Shaping a helical minibinder to a pentapeptide repeat protein

A surface that mixes exposed nonpolar side chains with charges of both signs poses a chemical problem: a binder must cover the greasy patches while giving partners to the polar groups it takes away from water. The target here, a pentapeptide repeat-containing protein from Actinomycetes (possibly a single domain of it), offers such a surface across helices and loops. All structures and binding effects described below are computed, and none has been measured.

Target sequence: MFAVFNVVRELHELLWYLREAVELEAGRGLRAELLAAREKTERLADSDAETLRGLDVTPHWQETNALLIRVSEAVRGKGRNLRGADLMGKHFRGADLRRANLRGAYLIGADLRGADLGLADLIGADLRGADLRGADLGTALFVTQPQLDAAKGDSSTTLSRWLTPPAHWAA

Starting binder: MKSKREKIKELIEEFDRDFEETAERYVERQYEKNGGKLSPGEVAKLYDKAYELFPDQQKLFIEKILAILEED

Structure prediction before any mutation:
């Protein structure tokens, strides 16, 4: 039972990323590959429980992530490379992080108040306890709802239209 | 002797394992409560909600990480 739920969660996370990637203008040269990856992900996610129980999603995840990296590079251009960086507890208040590659970065407890994260790639970044009050994530790439739910923020945090401010930000 | 980063890595791994188990049990209980009639998309949304429902565990985890980062 648990294995099926985890596979479903992972497939829907990919669908979340692919929906965004297909819409990005910079990814236009990859559109056929992105649509094929989305279709395959949708087909897998619609599989019955027996198929999902036996599914190793890792190869599909890795292949899809390779496409997402190419989209990210096309969108970000010459942004700072902070992929996988240890940024825990770091002070980024008001920082210019536009177009940064923050894929997989450790931002636990980081102070990002007022930071500009426009077009930054945040896929897999660990935002637990990060302070996003006043931060601009309106065009940030590949942000997920769980990442926001784990972070601090408020009504001054700018989000894309696809994301919902977590309830605890209102308190 | 463990470095700050080794201590933090161990805390992350331990918390992630324990929290994942907690979230999976929550999702399974909700799935059973609905007679096994939740769609895959609804199951995925329950994982998102689990991060909201167990804030004290996350708060303690973050406090431990930050305390280690502040050590001399």
């Amino acid at each position: 039972m648990f294995a099926v739920f985890n596979v479903v969660r992972e497939l829907h996370e990919l669908l979340w990323y692919l929906r965004e990637a297909v819409e990005l203008e910079a990814g236009r040269g990859l559109r056929a590959e992105l649509l094929a990856a989305r279709e395959k992900t949708e087909r897998l996610a619609d599989s019955d429980a027996e198929t999902l129980r036996g599914l190793d999603v890792t190869p599909h995840w890795q292949e899809t992530n390779a496409l997402l990296i190419r989209v990210s590079e096309a969108v970000r251009g010459k942004g700072r490379n902070l992929r996988g960086a240890d940024l825990m507890g770091k002070h980024f208040r008001g920082a210019d992080l536009r177009r940064a590659n923050l894929r997989g970065a450790y931002l636990i407890g980081a102070d990002l108040r007022g930071a500009d994260l426009g077009l930054a790639d945040l896929i897999g970044a660990d935002l637990r306890g990060a302070d996003l009050r006043g931060a601009d994530l309106g065009t940030a790439l590949f942000v997920t709802q769980p990442q926001l739910d784990a972070a601090k923020g408020d009504s001054s945090t700018t989000l894309s239209r696809w994301l919902t401010p977590p309830a605890h930000w209102a308190a | 002797m463990k470095s700050k980063r080794e201590k933090i890595k161990e805390l992350i791994e331990e918390f992630d394992r324990d929290f994942e188990e907690t979230a999976e049990r929550y999702v399974e209980r909700q799935y059973e409560k609905n007679g096994g009639k939740l769609s895959p998309g609804e199951v995925a949304k329950l994982y998102d909600k689990a991060y909201e429902l167990f804030p004290d565990q996350q708060k303690l985890f973050i406090e431990k990480i930050l305390a280690i980062l502040e050590e001399d």

The binder has 72 residues and meets the target with two helices joined by a loop. Each variant is made from, and compared with, the best design so far, called the template. Mutations are always in the binder.

Variant 1. Ala23 to Gly in helix 1 is paired with Tyr51 to His in helix 2. Ala23 has no lasting contact, while Tyr51 rests on the target's Pro146. The predicted verdict is improved binding, and the variant becomes the template. Neither new residue holds a contact. The binder shifts and loses contacts with target Phe5 and His12, so the interface does not explain the gain.

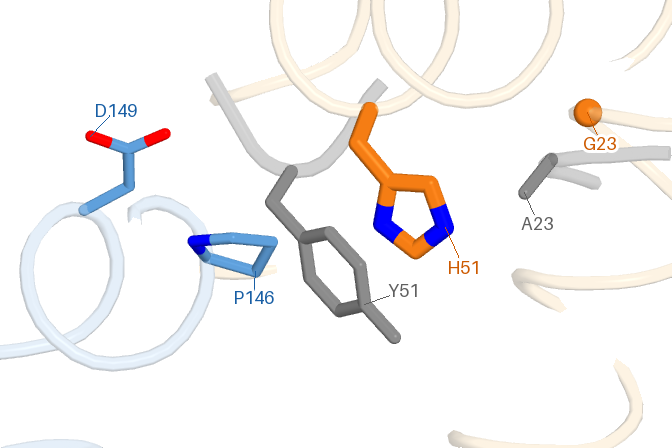
Tyr51 to His and Ala23 to Gly with target Pro146 and Asp149; in close-ups, old side chains are gray, new ones orange and target residues blue. Here and below, any dashes link polar atoms that lie close in one sampled model; the description keeps to bonds found in a majority of the models.

Variant 2. The mutations are Arg5 to Gln, Tyr31 to Arg and Tyr47 to Leu. Arg5 forms a salt bridge with target Asp86, Tyr31 is free, and Tyr47 lies against target Arg9. In the modelled complex, this combination reduces affinity. The binder shifts, Arg31 finds no partner, and Gln5 and Leu47 only graze the target. Losing a charge pair and a broad aromatic face could each contribute.

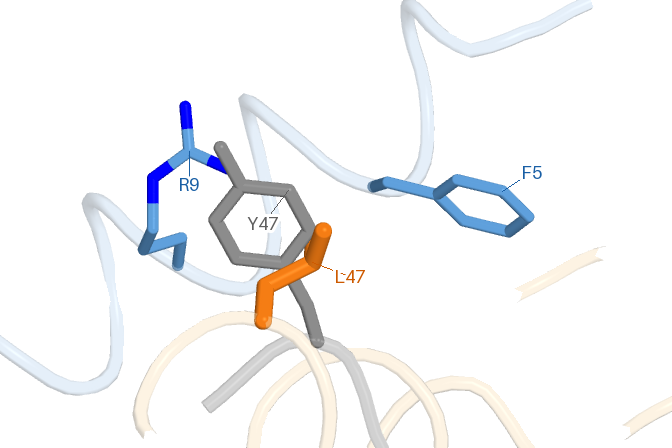
Tyr47 to Leu with target Phe5 and Arg9.

Variant 3. Helix 1 receives Arg5 to Lys, Ile8 to Arg and Glu20 to Asp. The original residues meet target Asp86, Met88 and Asn6 respectively, the last through a hydrogen bond. Following these mutations, the target is expected to be bound far worse than by the template. No reliable binding geometry emerges. Placing a charge against nonpolar Met88 is a plausible cause, although both shortened side chains might also fall short of their partners.

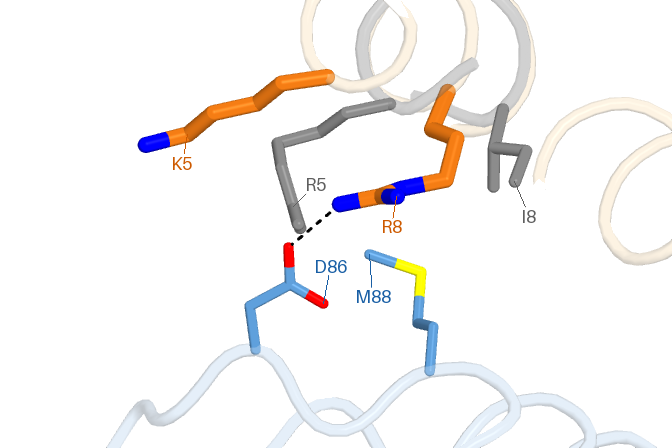
Ile8 to Arg and Arg5 to Lys with target Asp86 and Met88.

Variant 4. Ile12 to Leu, Val27 to Ser and Glu28 to Arg also lie in helix 1. Ile12 touches target Ile108, Val27 touches target Phe5, and Glu28 has no steady partner. Versus the template, this is predicted to be much the weaker binder. Its placement is too uncertain to assign contacts. Serine would cover a phenyl ring poorly, but the other mutations may share the blame.

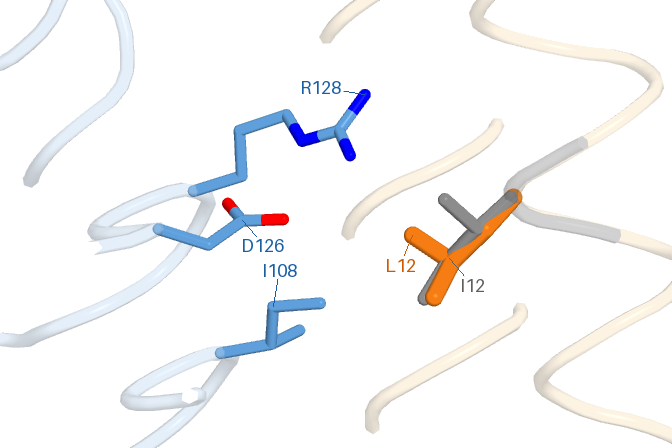
Ile12 to Leu, laid onto the template's pose, with target Ile108, Asp126 and Arg128.

Variant 5. Tyr31 to Ala removes a ring with no steady contact, and Leu69 to Lys replaces a helix 2 residue lying on target Met88 and Gly89. The computed change in binding is a decrease. Ala31 remains free, while Lys69 still touches Met88 and forms a salt bridge with target Asp86. An exposed ion pair may be poor compensation for leucine's nonpolar surface, though the effect of Ala31 cannot be separated.

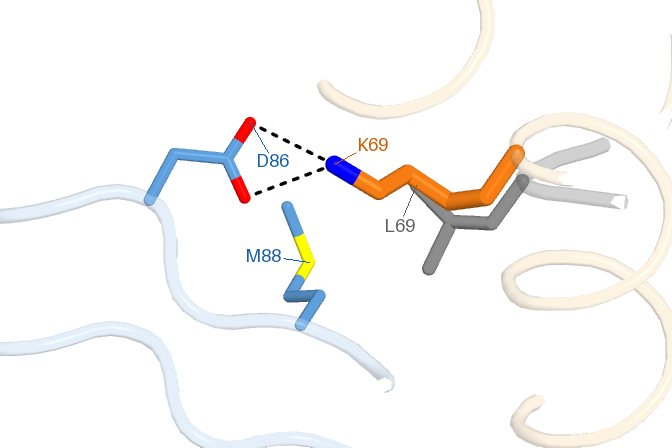
Leu69 to Lys with target Asp86 and Met88, the old binder laid onto the new pose.

Variant 6. Helix 2 receives Gln58 to Ile and Phe61 to Tyr. Gln58 brushes target Asp149 and Ala150, and Phe61 leans on target Arg128. In the prediction, the pair appears to impair binding. The binder adopts a different pose, with Ile58 on target Phe2 and Phe5 and Tyr61 just reaching Phe5. The more hydrophobic residue at 58 may draw helix 2 away from its former site.

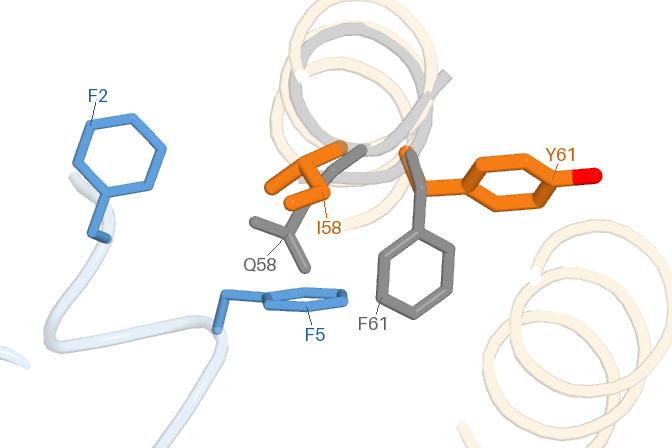
Gln58 to Ile and Phe61 to Tyr with target Phe2 and Phe5, the old binder laid onto the new pose.

Variant 7. Glu24 to Asp and Val27 to Leu alter helix 1 residues that both touch target Phe5. Gln58 to Glu puts a charge where glutamine skims target Asp149 and Ala150. The predicted verdict is greatly improved binding, and this becomes the template. Asp24 hydrogen-bonds to the target backbone from Phe2 to Phe5, Leu27 covers target Phe2, Val4 and Phe5, and Glu58 forms a salt bridge with target Arg128. Asp24 probably caps the start of a target helix, where free backbone NH groups suit a short carboxylate. Any of the three mutations may contribute.

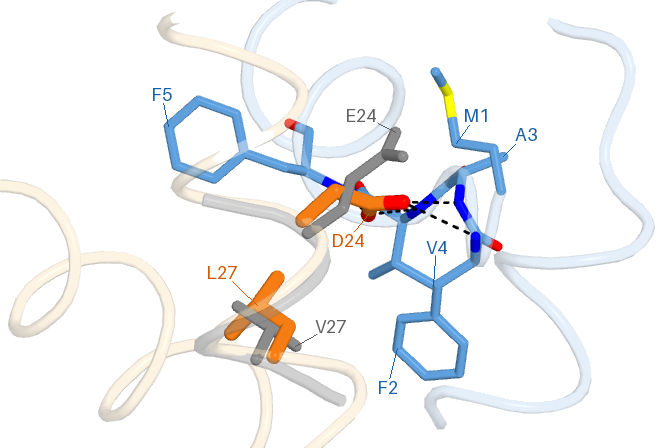
Glu24 to Asp and Val27 to Leu with target Met1 through Phe5, the old binder laid onto the new pose.

Variant 8. The mutations are Leu27 to Tyr, Ile62 to Gly and Leu66 to Tyr. Leu27 covers target Phe2, Val4 and Phe5, Ile62 meets target Arg128 and Ala150, and Leu66 sits on target Gly129. For the complex, the set is predicted to be strongly affinity-reducing. No dependable pose is found. The tyrosines may crowd the interface, while glycine removes a contact surface and tends to destabilize helices.

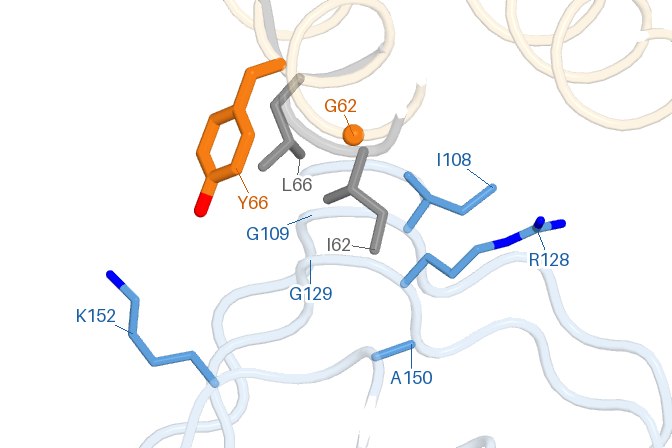
Leu66 to Tyr and Ile62 to Gly, laid onto the template's pose, with target Ile108, Gly109, Arg128, Gly129, Ala150 and Lys152.

Variant 9. Asp24 to Met replaces the backbone-binding carboxylate, and Pro40 to Ser changes a helix 2 residue resting on the target's Asp46 to Asp48 loop. After these mutations, the target should be bound far less well, by computation. The binder shifts. Met24 touches target Phe2, Phe5 and Asn6 without hydrogen bonds, and Ser40 instead bonds to target His12 and the Ala45 backbone. The result fits a capping role for Asp24 but does not isolate it.

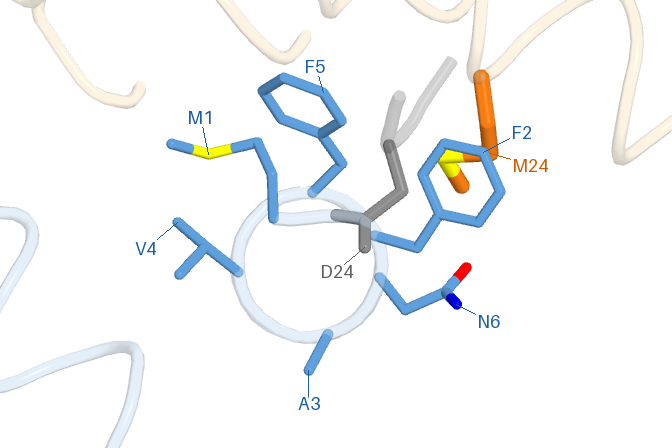
Asp24 to Met with target Met1 through Asn6.

Variant 10. Arg5 to Leu is combined with Pro40 to His. Arg5 pairs with target Asp86 and hydrogen-bonds to the Met88 backbone, while Pro40 lies on the target's Asp46 to Asp48 loop. Against the template, this is modelled as a far weaker binder. Leu5 hardly reaches its neighbours, and His40 meets target Leu15 and Ala45 instead of the loop. Leucine cannot reproduce arginine's polar bonds, and histidine may be too large for proline's place.

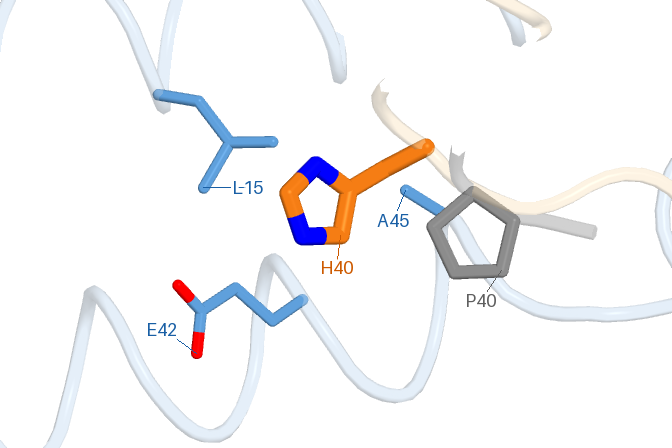
Pro40 to His with target Leu15, Glu42 and Ala45, the old binder laid onto the new pose.

Variant 11. The mutations are Ile8 to Val, Lys37 to His and His51 to Met. Ile8 touches target Met88, Lys37 is free in the binder's loop, and His51 now touches target Phe5. The computed change in binding is an increase, and all three are carried forward. Val8 and Met51 keep those partners, and His37 hydrogen-bonds to target Glu50, which binder Tyr31 also reaches. The new loop contact and a less polar neighbour for Phe5 are both plausible reasons.

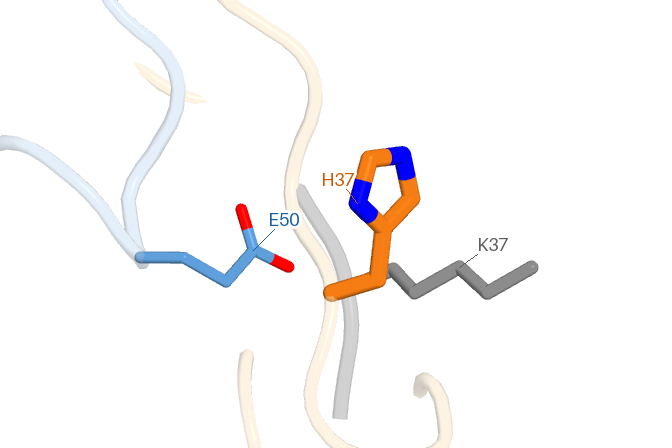
Lys37 to His with target Glu50.

Variant 12. Ile12 to Val, Glu28 to Lys and Pro40 to Ala alter residues touching target Ile108, Phe2 and the Asp46 to Asp48 loop, respectively. The set appears to have little effect on predicted binding, and the template is kept. Val12 makes only glancing contact, but binder Leu69 reaches Ile108. Lys28 still meets Phe2, suggesting that its charge matters little, and small Ala40 stays on the loop.

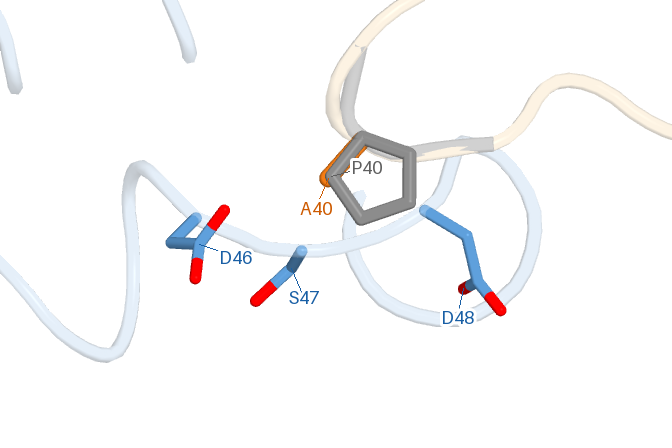
Pro40 to Ala with target Asp46, Ser47 and Asp48.

Variant 13. The mutations are Lys9 to Met, Ser39 to Thr and Lys59 to Gln. Lys9 pairs with target Asp86 and lies along target Met88 and Tyr106, Ser39 grazes target Asp48, and Lys59 is free. The predicted verdict is steady binding, so the template stands. Met9 keeps the nonpolar contacts, Thr39 behaves like serine, and Gln59 bonds to the backbone of target Asp149. The lost salt bridge may be dispensable, or offset by that bond.

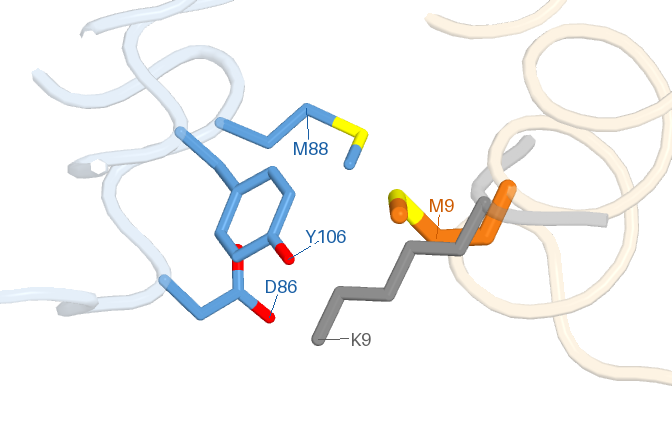
Lys9 to Met with target Asp86, Met88 and Tyr106.

Variant 14. Leu38 to Ile accompanies Ile62 to Tyr. Loop residue Leu38 rests on target Ala49 and shares a backbone hydrogen bond with it; Ile62 meets target Arg128 and Ala150. In the modelled complex, the pair sharply reduces affinity. Ile38 preserves its contacts, whereas Tyr62 turns to target Gly129 and Lys152, and binder Lys9 loses target Asp86 and Tyr106. The larger ring probably disturbs this end of the interface.

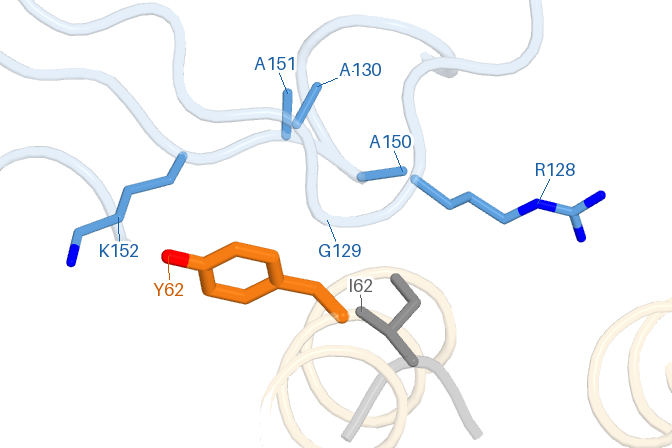
Ile62 to Tyr with target Arg128, Gly129, Ala130, Ala150, Ala151 and Lys152.

Variant 15. Ile12 to Phe changes the partner of target Ile108, and Leu38 to Lys changes the partner of target Ala49. With these mutations, the target is expected to be bound much worse. Phe12 touches target Ile108 and Arg128, but Lys38 loses Ala49, backbone bond included, and only brushes target Asp48. Release of the binder's loop is a likely cause, though the bulk of Phe12 may add to it.

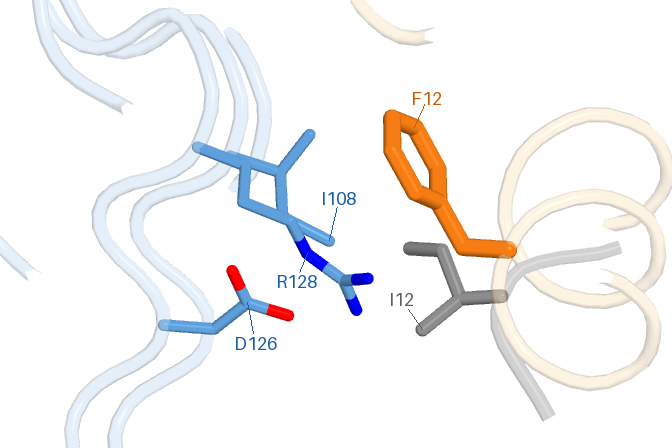
Ile12 to Phe with target Ile108, Asp126 and Arg128.

Variant 16. Ile12 to Val shortens the side chain on target Ile108, while Ala44 to Leu and Phe54 to Ile change helix 2 residues without steady contacts. Versus the template, this is predicted to be about an equally good binder, and it is not adopted. Val12 meets target Arg128, binder Leu69 again reaches Ile108, and Ile54 stays free. Leu44 gains target His12 as binder Tyr47 loses it, apparently an even exchange.

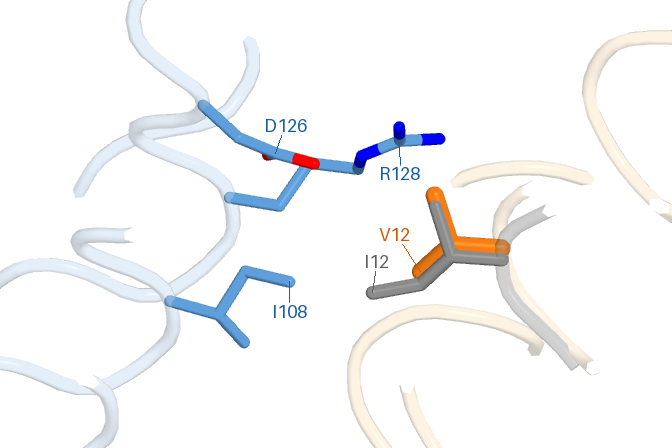
Ile12 to Val with target Ile108, Asp126 and Arg128.

Variant 17. The mutations are Phe19 to Met, Glu20 to Ile and Ala44 to Leu. Phe19 touches target Phe5 and Arg9, Glu20 touches target Asn6 and pairs with Arg9, and Ala44 is free. The computed change in binding is negligible, and the template remains. Met19 loses contact, Ile20 keeps only Asn6, and Leu44 reaches target His12. The lost contacts may be minor, or balanced by gains.

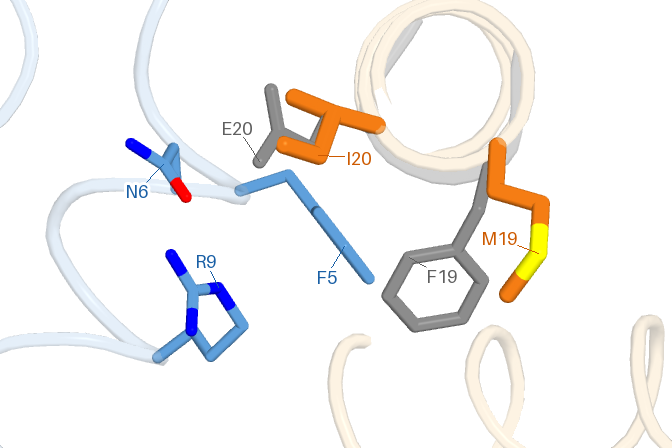
Glu20 to Ile and Phe19 to Met with target Phe5, Asn6 and Arg9.

The best design overall is variant 11, with a confidently modelled interface and far better predicted binding than the start. It carries Val8, Gly23, Asp24, Leu27, His37, Met51 and Glu58.

Final binder: MKSKREKVKELIEEFDRDFEETGDRYLERQYEKNGGHLSPGEVAKLYDKAMELFPDQEKLFIEKILAILEED

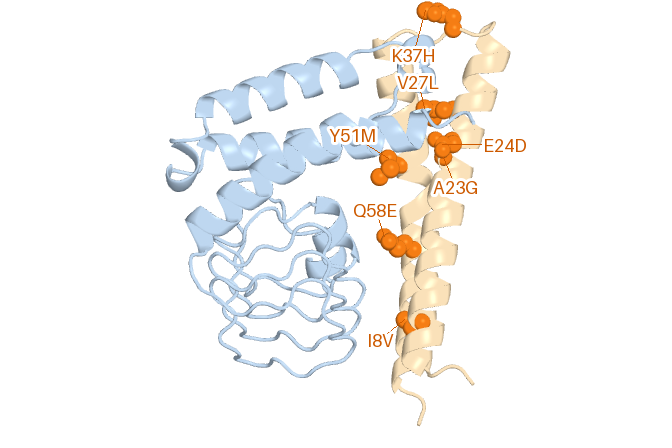
The final complex, with the target pale blue, the binder pale orange and side chains that differ from the start as orange spheres.

What does this target want? Because mutations come in groups, individual roles remain inferences. Near the target's N-terminus, the predictions favor aspartate at binder position 24 to bond with the backbone, with Leu27, Tyr47 and Met51 around target Phe5. They favor His37 beside target Glu50, Leu38 on target Ala49, and a compact proline or alanine at 40. Across the rest of the site, they favor Arg5 against target Asp86, Glu58 against target Arg128, and aliphatic side chains at 8, 12, 62, 66 and 69 over target Met88, Ile108, Gly129 and Ala150.

Binder positions 9, 19, 20, 28 and 44 appear more tolerant. The predictions argue against replacing Arg5 or Asp24, placing positive charges at 8, 38 or 69, introducing aromatic rings at 12, 27, 40, 62 or 66, and cutting positions 27 and 62 down to serine or glycine.